The target was phage repressor protein C from Prevotellaceae, which contains Cro/C1-type helix-turn-helix and peptidase S24 domains; the sequence used may cover only one domain.

Target sequence: MNTNKMNSCNIRKINDGISQRFVQTAEELRLTGAQLFRDGVVANEQVLSKIKHGWQKPSEKSINLFCKKYDVSLGWMYSGEGKPYPNKNDQSEKCKNVGDVMLLYNTGFDSCLDNKGQLVATGNEVSILFPKAGDTDFWCINYDNSLMPVIMPGDTIALKKLDAWQEYIPGDYICVFVTDSYKILRKVSARQDDEQNISIIQMEDGEAVESKIPKNIIVEVYKVVGYYRKL

Starting minibinder sequence: MSEKLVKAFMDALENAIDADVLDVETEGDRIKITDEELDKLMEIQLAVLEDFGLPTDDSDMLDYAMNMQIEALKRLKRIRRAAQ

A model of the two together, with the target as the first chain:
Amino acid sequence: MNTNKMNSCNIRKINDGISQRFVQTAEELRLTGAQLFRDGVVANEQVLSKIKHGWQKPSEKSINLFCKKYDVSLGWMYSGEGKPYPNKNDQSEKCKNVGDVMLLYNTGFDSCLDNKGQLVATGNEVSILFPKAGDTDFWCINYDNSLMPVIMPGDTIALKKLDAWQEYIPGDYICVFVTDSYKILRKVSARQDDEQNISIIQMEDGEAVESKIPKNIIVEVYKVVGYYRKL
Amino acid sequence: MSEKLVKAFMDALENAIDADVLDVETEGDRIKITDEELDKLMEIQLAVLEDFGLPTDDSDMLDYAMNMQIEALKRLKRIRRAAQ
Repeated sequence: MNTNKMNSCNIRKINDGISQRFVQTAEELRLTGAQLFRDGVVANEQVLSKIKHGWQKPSEKSINLFCKKYDVSLGWMYSGEGKPYPNKNDQSEKCKNVGDVMLLYNTGFDSCLDNKGQLVATGNEVSILFPKAGDTDFWCINYDNSLMPVIMPGDTIALKKLDAWQEYIPGDYICVFVTDSYKILRKVSARQDDEQNISIIQMEDGEAVESKIPKNIIVEVYKVVGYYRKL
Repeated sequence: MSEKLVKAFMDALENAIDADVLDVETEGDRIKITDEELDKLMEIQLAVLEDFGLPTDDSDMLDYAMNMQIEALKRLKRIRRAAQ
């Protein structure tokens, strides 16, 4: 990307969101260039004025120090998404991150989902950053061995609720099926021959075994959209 | 390289002051840089950096150059104060 090497005074304006938000927050917090310099955030007293007048952008170092010193969200500074001051209330649990913050339930889906397929508080939830999480509702630990070696016990799995599972689930999807009695991890068969059941696949002794689960006992279906495995 | 750069800034700033293009006030040992003077100082800074073949679009370089330009102004003010 070429830099701003223009000779006209008319071109010397703030033209990027990071610079705008840096200046905006400095003004909201009533911070002067001199104070930023005394606090070690910028290299000289003129940096804020140079940014305001479009002569330069804030450096990565200055951005990081600014956000750390004055409790400004780094993710918001870079992207404009979220809130600039997330730590003003004790009820804010979120980290200062870019990207999506999601909950990891440090337990299995048997424990973090109730018999109505709703998430329940376990007391062991943590917030994680997962860039490009996409359509993930939450993460939990897989303890099911039915799809070894593709999904292993101990894998951390990403789950997304499927709203239209009664109409159609694409073949080869890996899903957690929540029933009134149990929760199981299965692969959806590409061959469905019955509107009252879902044909599903598990691995037994290295062989794929097909079975059916009646739709009338299923409460919710969650798609596994990804996994993480520590070796 | 820092002494060569400071000297280049001193020469450019002295020429601008002598031509009444730049008027930098001082109060004690501090240099007052108004918004109008800031724009003029930045034009001088970019020209000097280009003459040295240094990048003019890198914030770390511009911060370093501003510190050298301020040092040059302080040296010029000390020299002119001593000549009074």

All structures and binding effects described here were inferred by computation, not observed in experiments.

## Mutant 1: R30M and E43N

In the starting design, the first parent, binder loop residue Arg30 formed a salt bridge with target Glu45, and Glu43 in helix 2 grazed target Trp55. According to the structural model, R30M with E43N greatly decreased binding. The mutant could not be placed reliably on the target. Methionine cannot form the salt bridge, a plausible cost, although E43N may also have contributed.

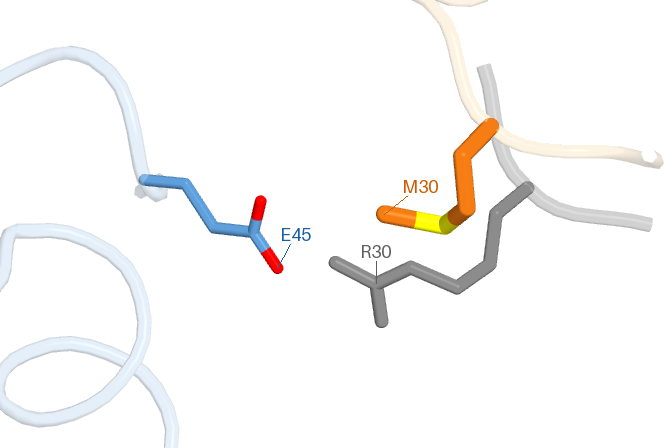
R30M near target Glu45, with the old side chain in gray, the new one in orange and target residues in blue. These views use one predicted model apiece and draw its polar contacts as dashes; the discussion ignores those that don't recur across predictions.

## Mutant 2: E43I and M66F

Binder Glu43 lay at the edge of target Trp55, while Met66 in helix 3 rested against target Asn44, Gln46 and Lys50. The E43I/M66F mutant was predicted to be affinity-lowering. Its binding mode was uncertain, and the effect of losing the glutamate could not be separated from that of adding the ring.

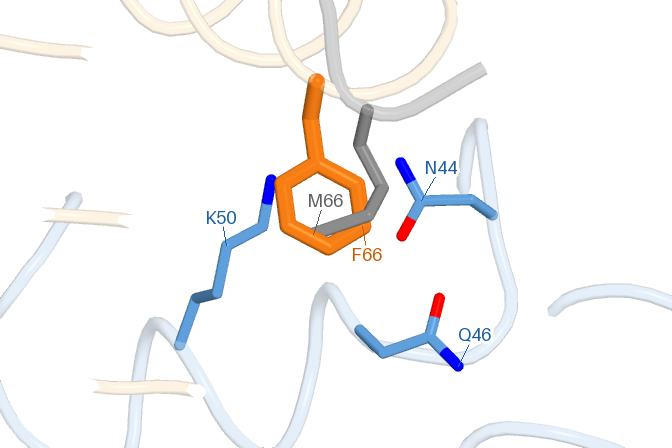
M66F with target Asn44, Gln46 and Lys50.

## Mutant 3: D35N, M42L and E50Q

In binder helix 2, Asp35 touched target His53, Met42 lay against target Lys50 and Trp55, and Glu50 had no persistent partner. With D35N, M42L and E50Q, the binder was expected to grip the target far less well. No dependable complex emerged. Branched leucine may have fitted less well than flexible methionine, or removing two negative charges may have weakened attraction to this lysine-rich surface.

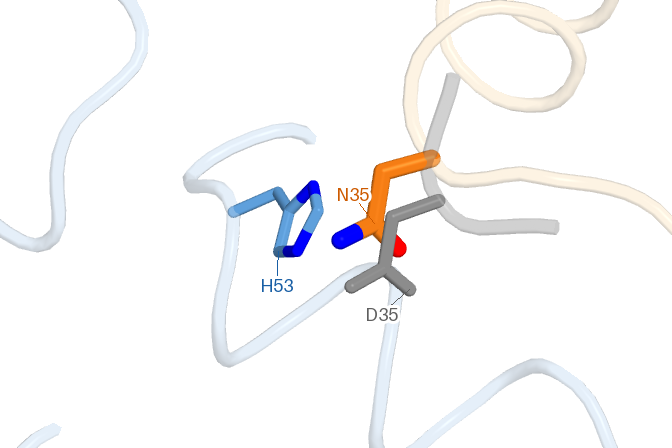
D35N near target His53, with the mutant overlaid on the parent's pose.

## Mutant 4: D57Y and D63I

Binder loop residue Asp57 made no lasting target contact. Asp63 in helix 3 formed a salt bridge with target Lys50, hydrogen-bonded to Gln56, shared a backbone hydrogen bond with Asn44 and touched Ala43. For D57Y with D63I, predicted binding worsened sharply. The pose was unresolved. Isoleucine cannot replace the polar interactions of a carboxylate, making position 63 the likelier cause, though it was not isolated.

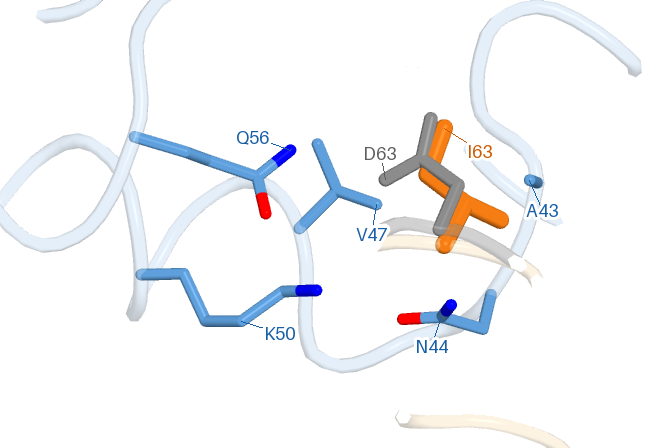
D63I among target Ala43, Asn44, Val47, Lys50 and Gln56, overlaid on the parent's pose.

## Mutant 5: D57T and D63L

The same binder aspartates were replaced: Asp57, off the interface, and Asp63, the partner of target Lys50 and Gln56. Under D57T and D63L, computed affinity fell steeply. Again the placement was unreliable, consistent with a polar site that accepts hydrocarbon side chains poorly, although Asp57 had changed both times.

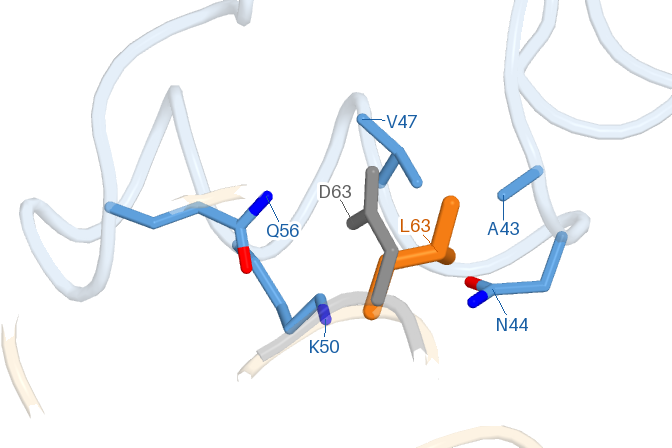
D63L among target Ala43, Asn44, Val47, Lys50 and Gln56, overlaid on the parent's pose.

## Mutant 6: L62F and N67G

In binder helix 3, Leu62 leaned on target Gln56 and made a backbone hydrogen bond to target Lys50, while Asn67 hydrogen-bonded to target Asn44. The model indicated that L62F with N67G greatly reduced binding. It gave no trustworthy pose. Glycine removes the hydrogen-bonding amide and tends to destabilize helices, and phenylalanine may have fitted the leucine site poorly.

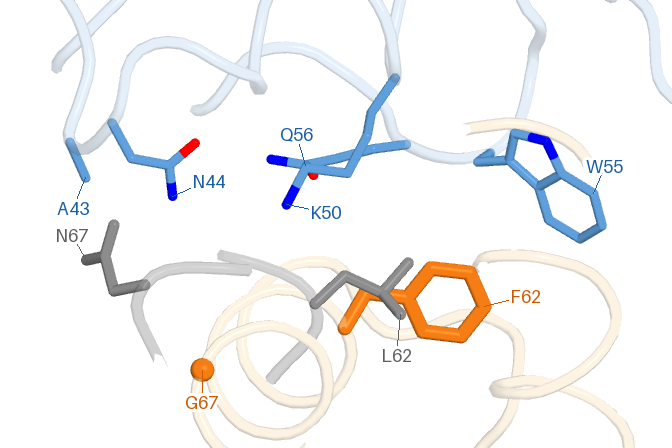
L62F and N67G with target Ala43, Asn44, Lys50, Trp55 and Gln56.

## Mutant 7: L38V and E43R

Binder Leu38 in helix 2 sat against target Ser49 and Lys50, and Glu43 brushed target Trp55. The L38V/E43R mutant was classed by prediction as affinity-lowering. Its contacts could not be assigned with confidence. Valine may have been too short to fill the leucine site, and arginine reversed a charge facing a basic target.

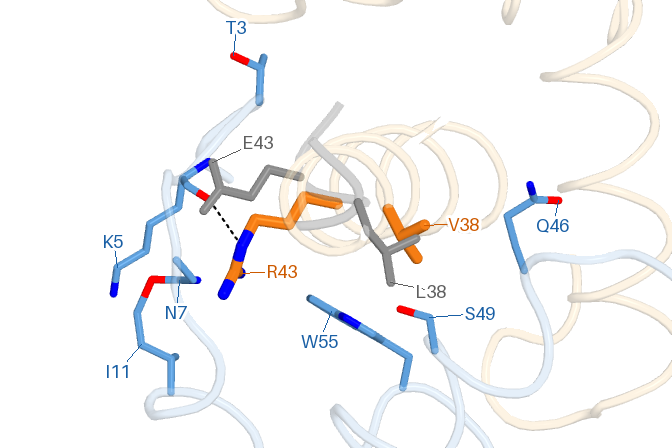
L38V and E43R with target Thr3, Lys5, Asn7, Ile11, Gln46, Ser49 and Trp55.

## Mutant 8: E50G and N67Y

Binder Glu50 did not consistently reach the target, whereas Asn67 hydrogen-bonded to target Asn44. With E50G and N67Y, the modelled grip was much weaker. No clear binding mode remained. Tyrosine probably could not reproduce the compact amide's hydrogen bond, and glycine may have loosened helix 2.

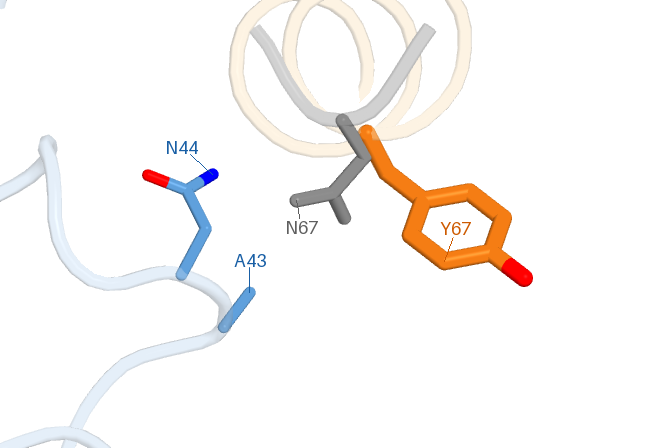
N67Y beside target Ala43 and Asn44.

## Mutant 9: L38H and M42R

Binder Leu38 and Met42 formed a nonpolar patch over target Ser49, Lys50 and Trp55. When L38H and M42R were combined, predicted binding deteriorated severely. The complex was poorly defined. Both mutations made the patch polar, and arginine would have brought a positive charge close to target Lys50.

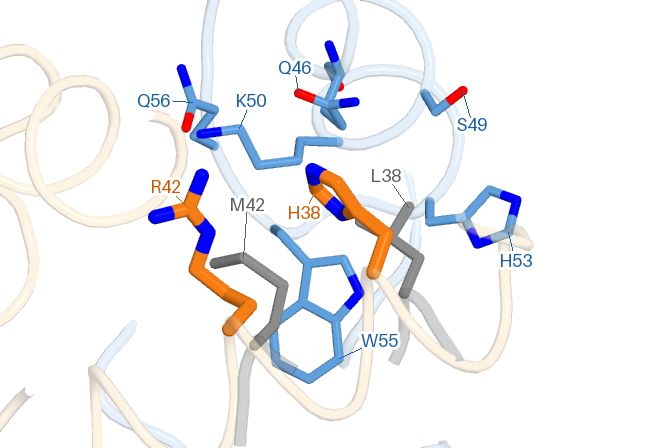
L38H and M42R with target Gln46, Ser49, Lys50, His53, Trp55 and Gln56, overlaid on the parent's pose.

## Mutant 10: D39I, M42Q and E50V

Binder Asp39 in helix 2 hydrogen-bonded to target His53 and Trp55 and lay against the tryptophan. Met42 touched target Lys50 and Trp55, and binder Glu50 had no regular contact. Under D39I, M42Q and E50V, expected affinity dropped far below the parent's. The mutant found no convincing position. Placing a nonpolar group at a hydrogen-bonding site and a polar one at a packing site probably mismatched the surface around target Trp55.

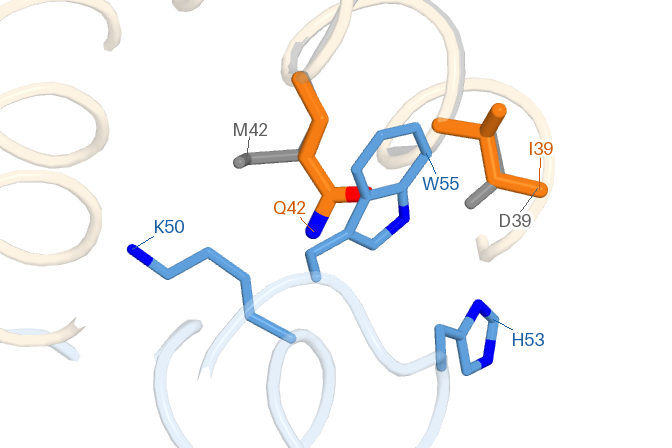
D39I and M42Q with target Lys50, His53 and Trp55, overlaid on the parent's pose.

## Mutant 11: D39N and L62H

Binder Asp39 hydrogen-bonded to target His53 and Trp55, and Leu62 contacted target Lys50 and Gln56. According to the model, D39N with L62H decreased binding substantially. The docking geometry was uncertain. Asparagine keeps aspartate's size but is uncharged and a weaker hydrogen-bond acceptor, while histidine is more polar than leucine; either could have mattered.

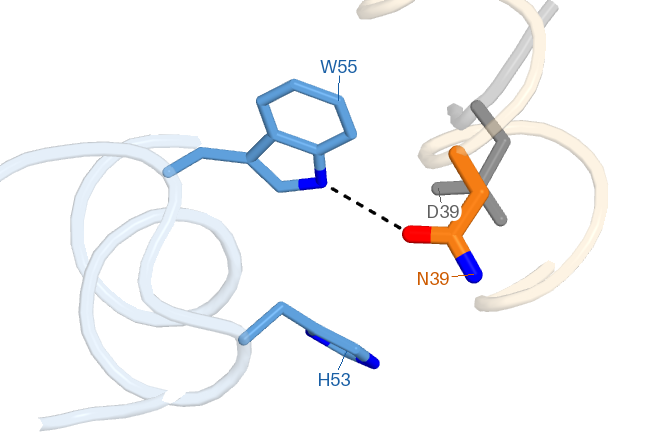
D39N beside target His53 and Trp55.

## Mutant 12: D63E

Binder Asp63 sat among target Ala43, Asn44, Lys50 and Gln56. D63E alone was predicted to be strongly affinity-lowering. No reliable pose was obtained even though the charge was preserved. Together with the isoleucine and leucine mutants, this suggested that the site needed a carboxylate at aspartate's shorter reach.

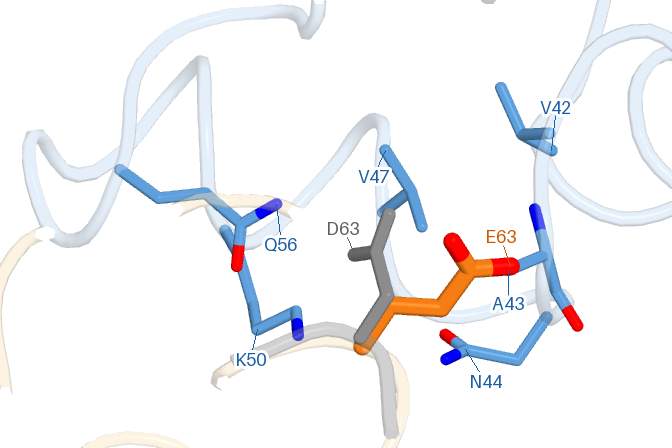
D63E among target Val42, Ala43, Asn44, Val47, Lys50 and Gln56, overlaid on the parent's pose.

## Mutant 13: I33L and L38M

Binder loop residue Ile33 touched target Gln46, and Leu38 touched target Ser49 and Lys50. With I33L and L38M, the binder was computed to hold the target less well. Its placement was doubtful. Both mutations preserved hydrophobicity, so shape probably mattered at one or both positions.

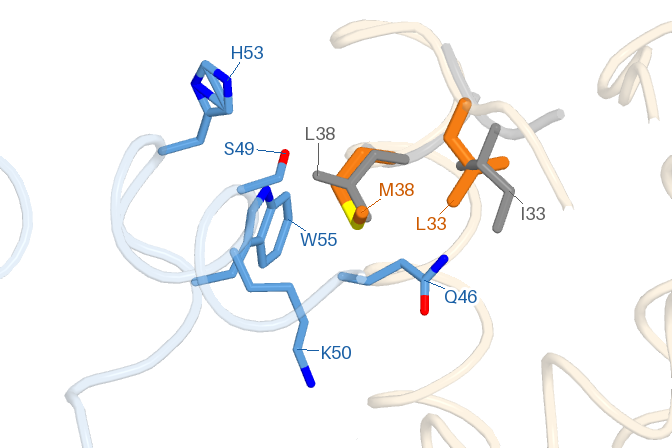
L38M and I33L with target Gln46, Ser49, Lys50, His53 and Trp55.

## Mutant 14: D60E, M66F and L73I

In binder helix 3, Asp60 skimmed target Ser59, Met66 lay against target Asn44, Gln46 and Lys50, and Leu73 had no stable target contact. For D60E, M66F and L73I together, predicted binding improved, and this mutant became the parent.

Phe66 kept the methionine's partners, Glu60 lightly touched target Ser59 and Lys61, and Ile73 stayed off the interface. Binder Leu62 lost its backbone hydrogen bond to target Lys50. The ring may have offered a broader, more rigid packing surface, but no mutation was isolated. Since M66F also appeared in mutant 2, the decline there probably involved E43I.

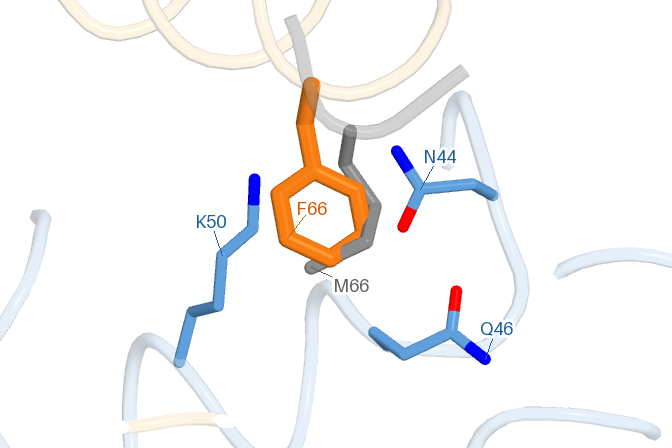
M66F against target Asn44, Gln46 and Lys50.

## Mutant 15: N15D

Binder Asn15 in helix 1 lay away from the target. Under N15D, computed affinity hardly moved, and the parent was retained. Asp15 also lacked a lasting contact, so the added charge was presumably too remote to matter.

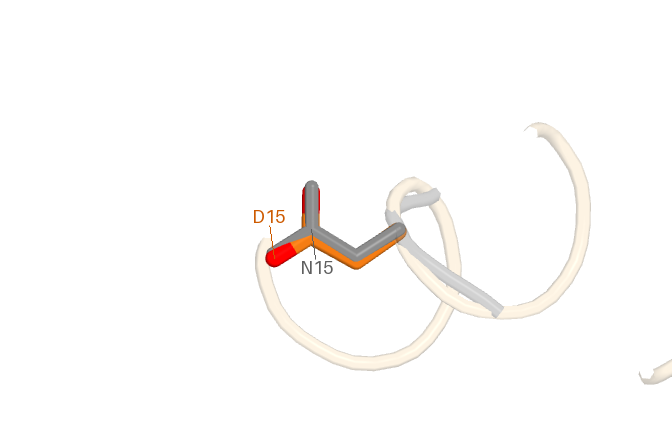
N15D, with the parent overlaid on the new pose and no target residue close enough to draw.

## Mutant 16: I33P

Binder Ile33, in the loop before helix 2, rested on target Gln46. According to the structural model, I33P greatly increased binding, and the mutation was carried into a new parent.

Pro33 kept that contact. Binder Ile31 and Leu38 now also met target Gln46, and Ile31 gained a backbone hydrogen bond to it. Proline restricts backbone rotation and probably held the loop in a shape that fitted around the glutamine.

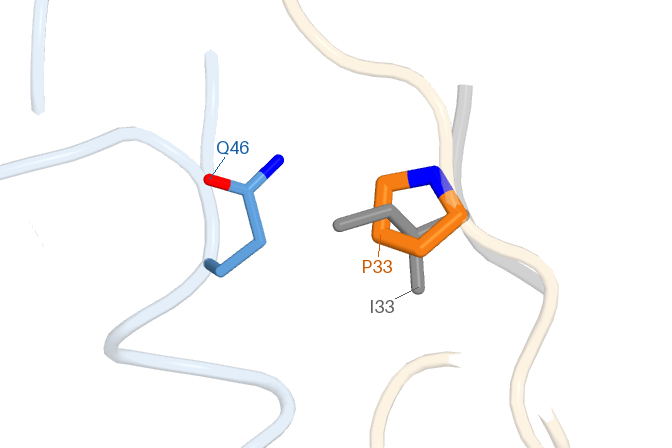
I33P beside target Gln46.

## Mutant 17: P33L and L62K

Binder Pro33 contacted target Gln46, and Leu62 contacted target Gln56. The P33L/L62K mutant was predicted to be strongly affinity-lowering and was not carried forward. It lacked a well-defined pose. Leucine presumably released the loop constraint, while lysine added positive charge near target Lys50 and Lys57; their shares could not be separated.

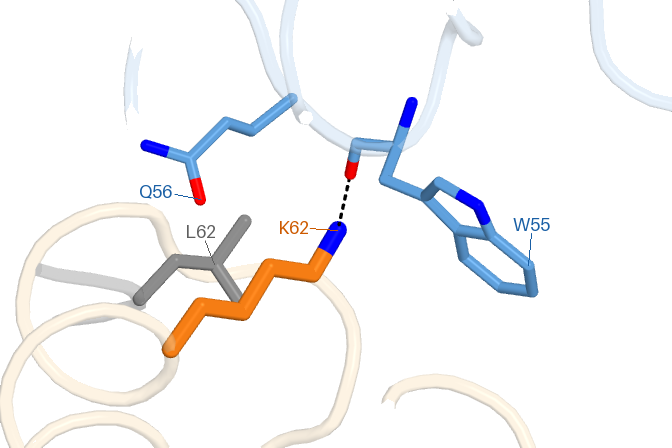
L62K near target Trp55 and Gln56.

## Mutant 18: E60D and K74I

In binder helix 3, Glu60 made marginal contact with target Ser59, and Lys74 had no sustained contact. With E60D and K74I, the binder was predicted to grip the target better, and both mutations were kept. The restored Asp60 still only grazed target Ser59, and Ile74 did not engage the target, so the contacts did not explain the gain.

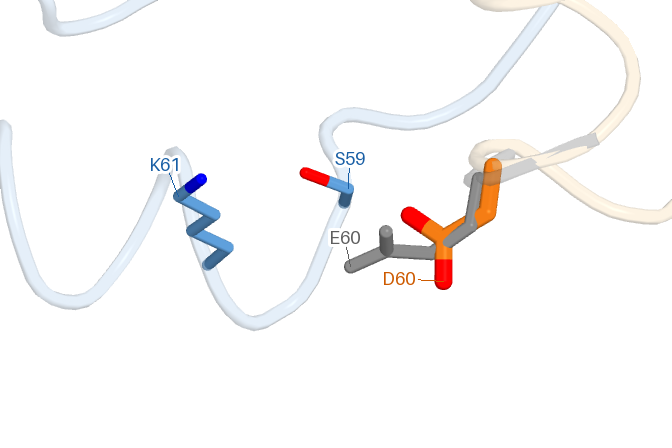
E60D near target Ser59 and Lys61.

## Final design and target preferences

Mutant 18 was the best design overall. It differed from the start by I33P, M66F, L73I and K74I, had a confidently modelled interface and was predicted to bind far better.

Final sequence: MSEKLVKAFMDALENAIDADVLDVETEGDRIKPTDEELDKLMEIQLAVLEDFGLPTDDSDMLDYAFNMQIEAIIRLKRIRRAAQ

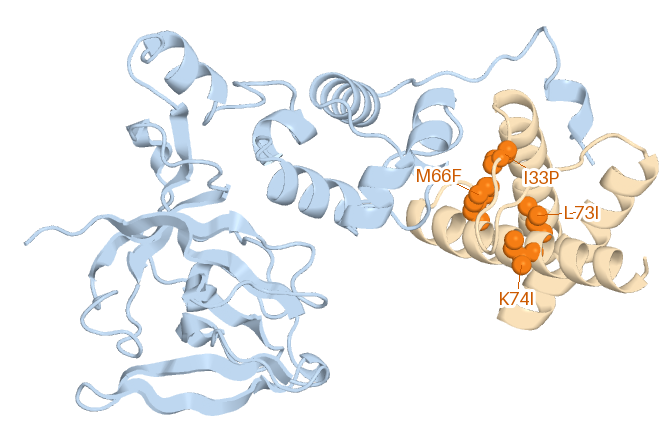
The final complex, with the target in pale blue, the binder in pale orange and side chains that differ from the start as orange spheres.

The predictions favored proline at binder position 33, where it joined Ile31, Leu38 and Phe66 around target Gln46. They also favored nonpolar side chains along the adjoining surface: binder Leu38, Met42 and Phe66 against target Lys50, Met42 and Leu46 against target Trp55, and Leu62 against target Gln56.

The favored polar partners were binder Arg30 for target Glu45, Asp39 for target His53 and Trp55, Asp63 for target Gln56, and Asn67 for target Asn44. Binder Ser59 also hydrogen-bonded to the backbone of target Lys57, and binder Glu43 ended up against target Met6 and Trp55.

The predictions argued against lengthening binder Asp63 or making it hydrophobic, putting polar or positive groups at positions 38, 42 and 62, and replacing Asp39, Glu43 or Asn67. Only I33P and D63E were isolated at the interface, so the other preferences remained less certain.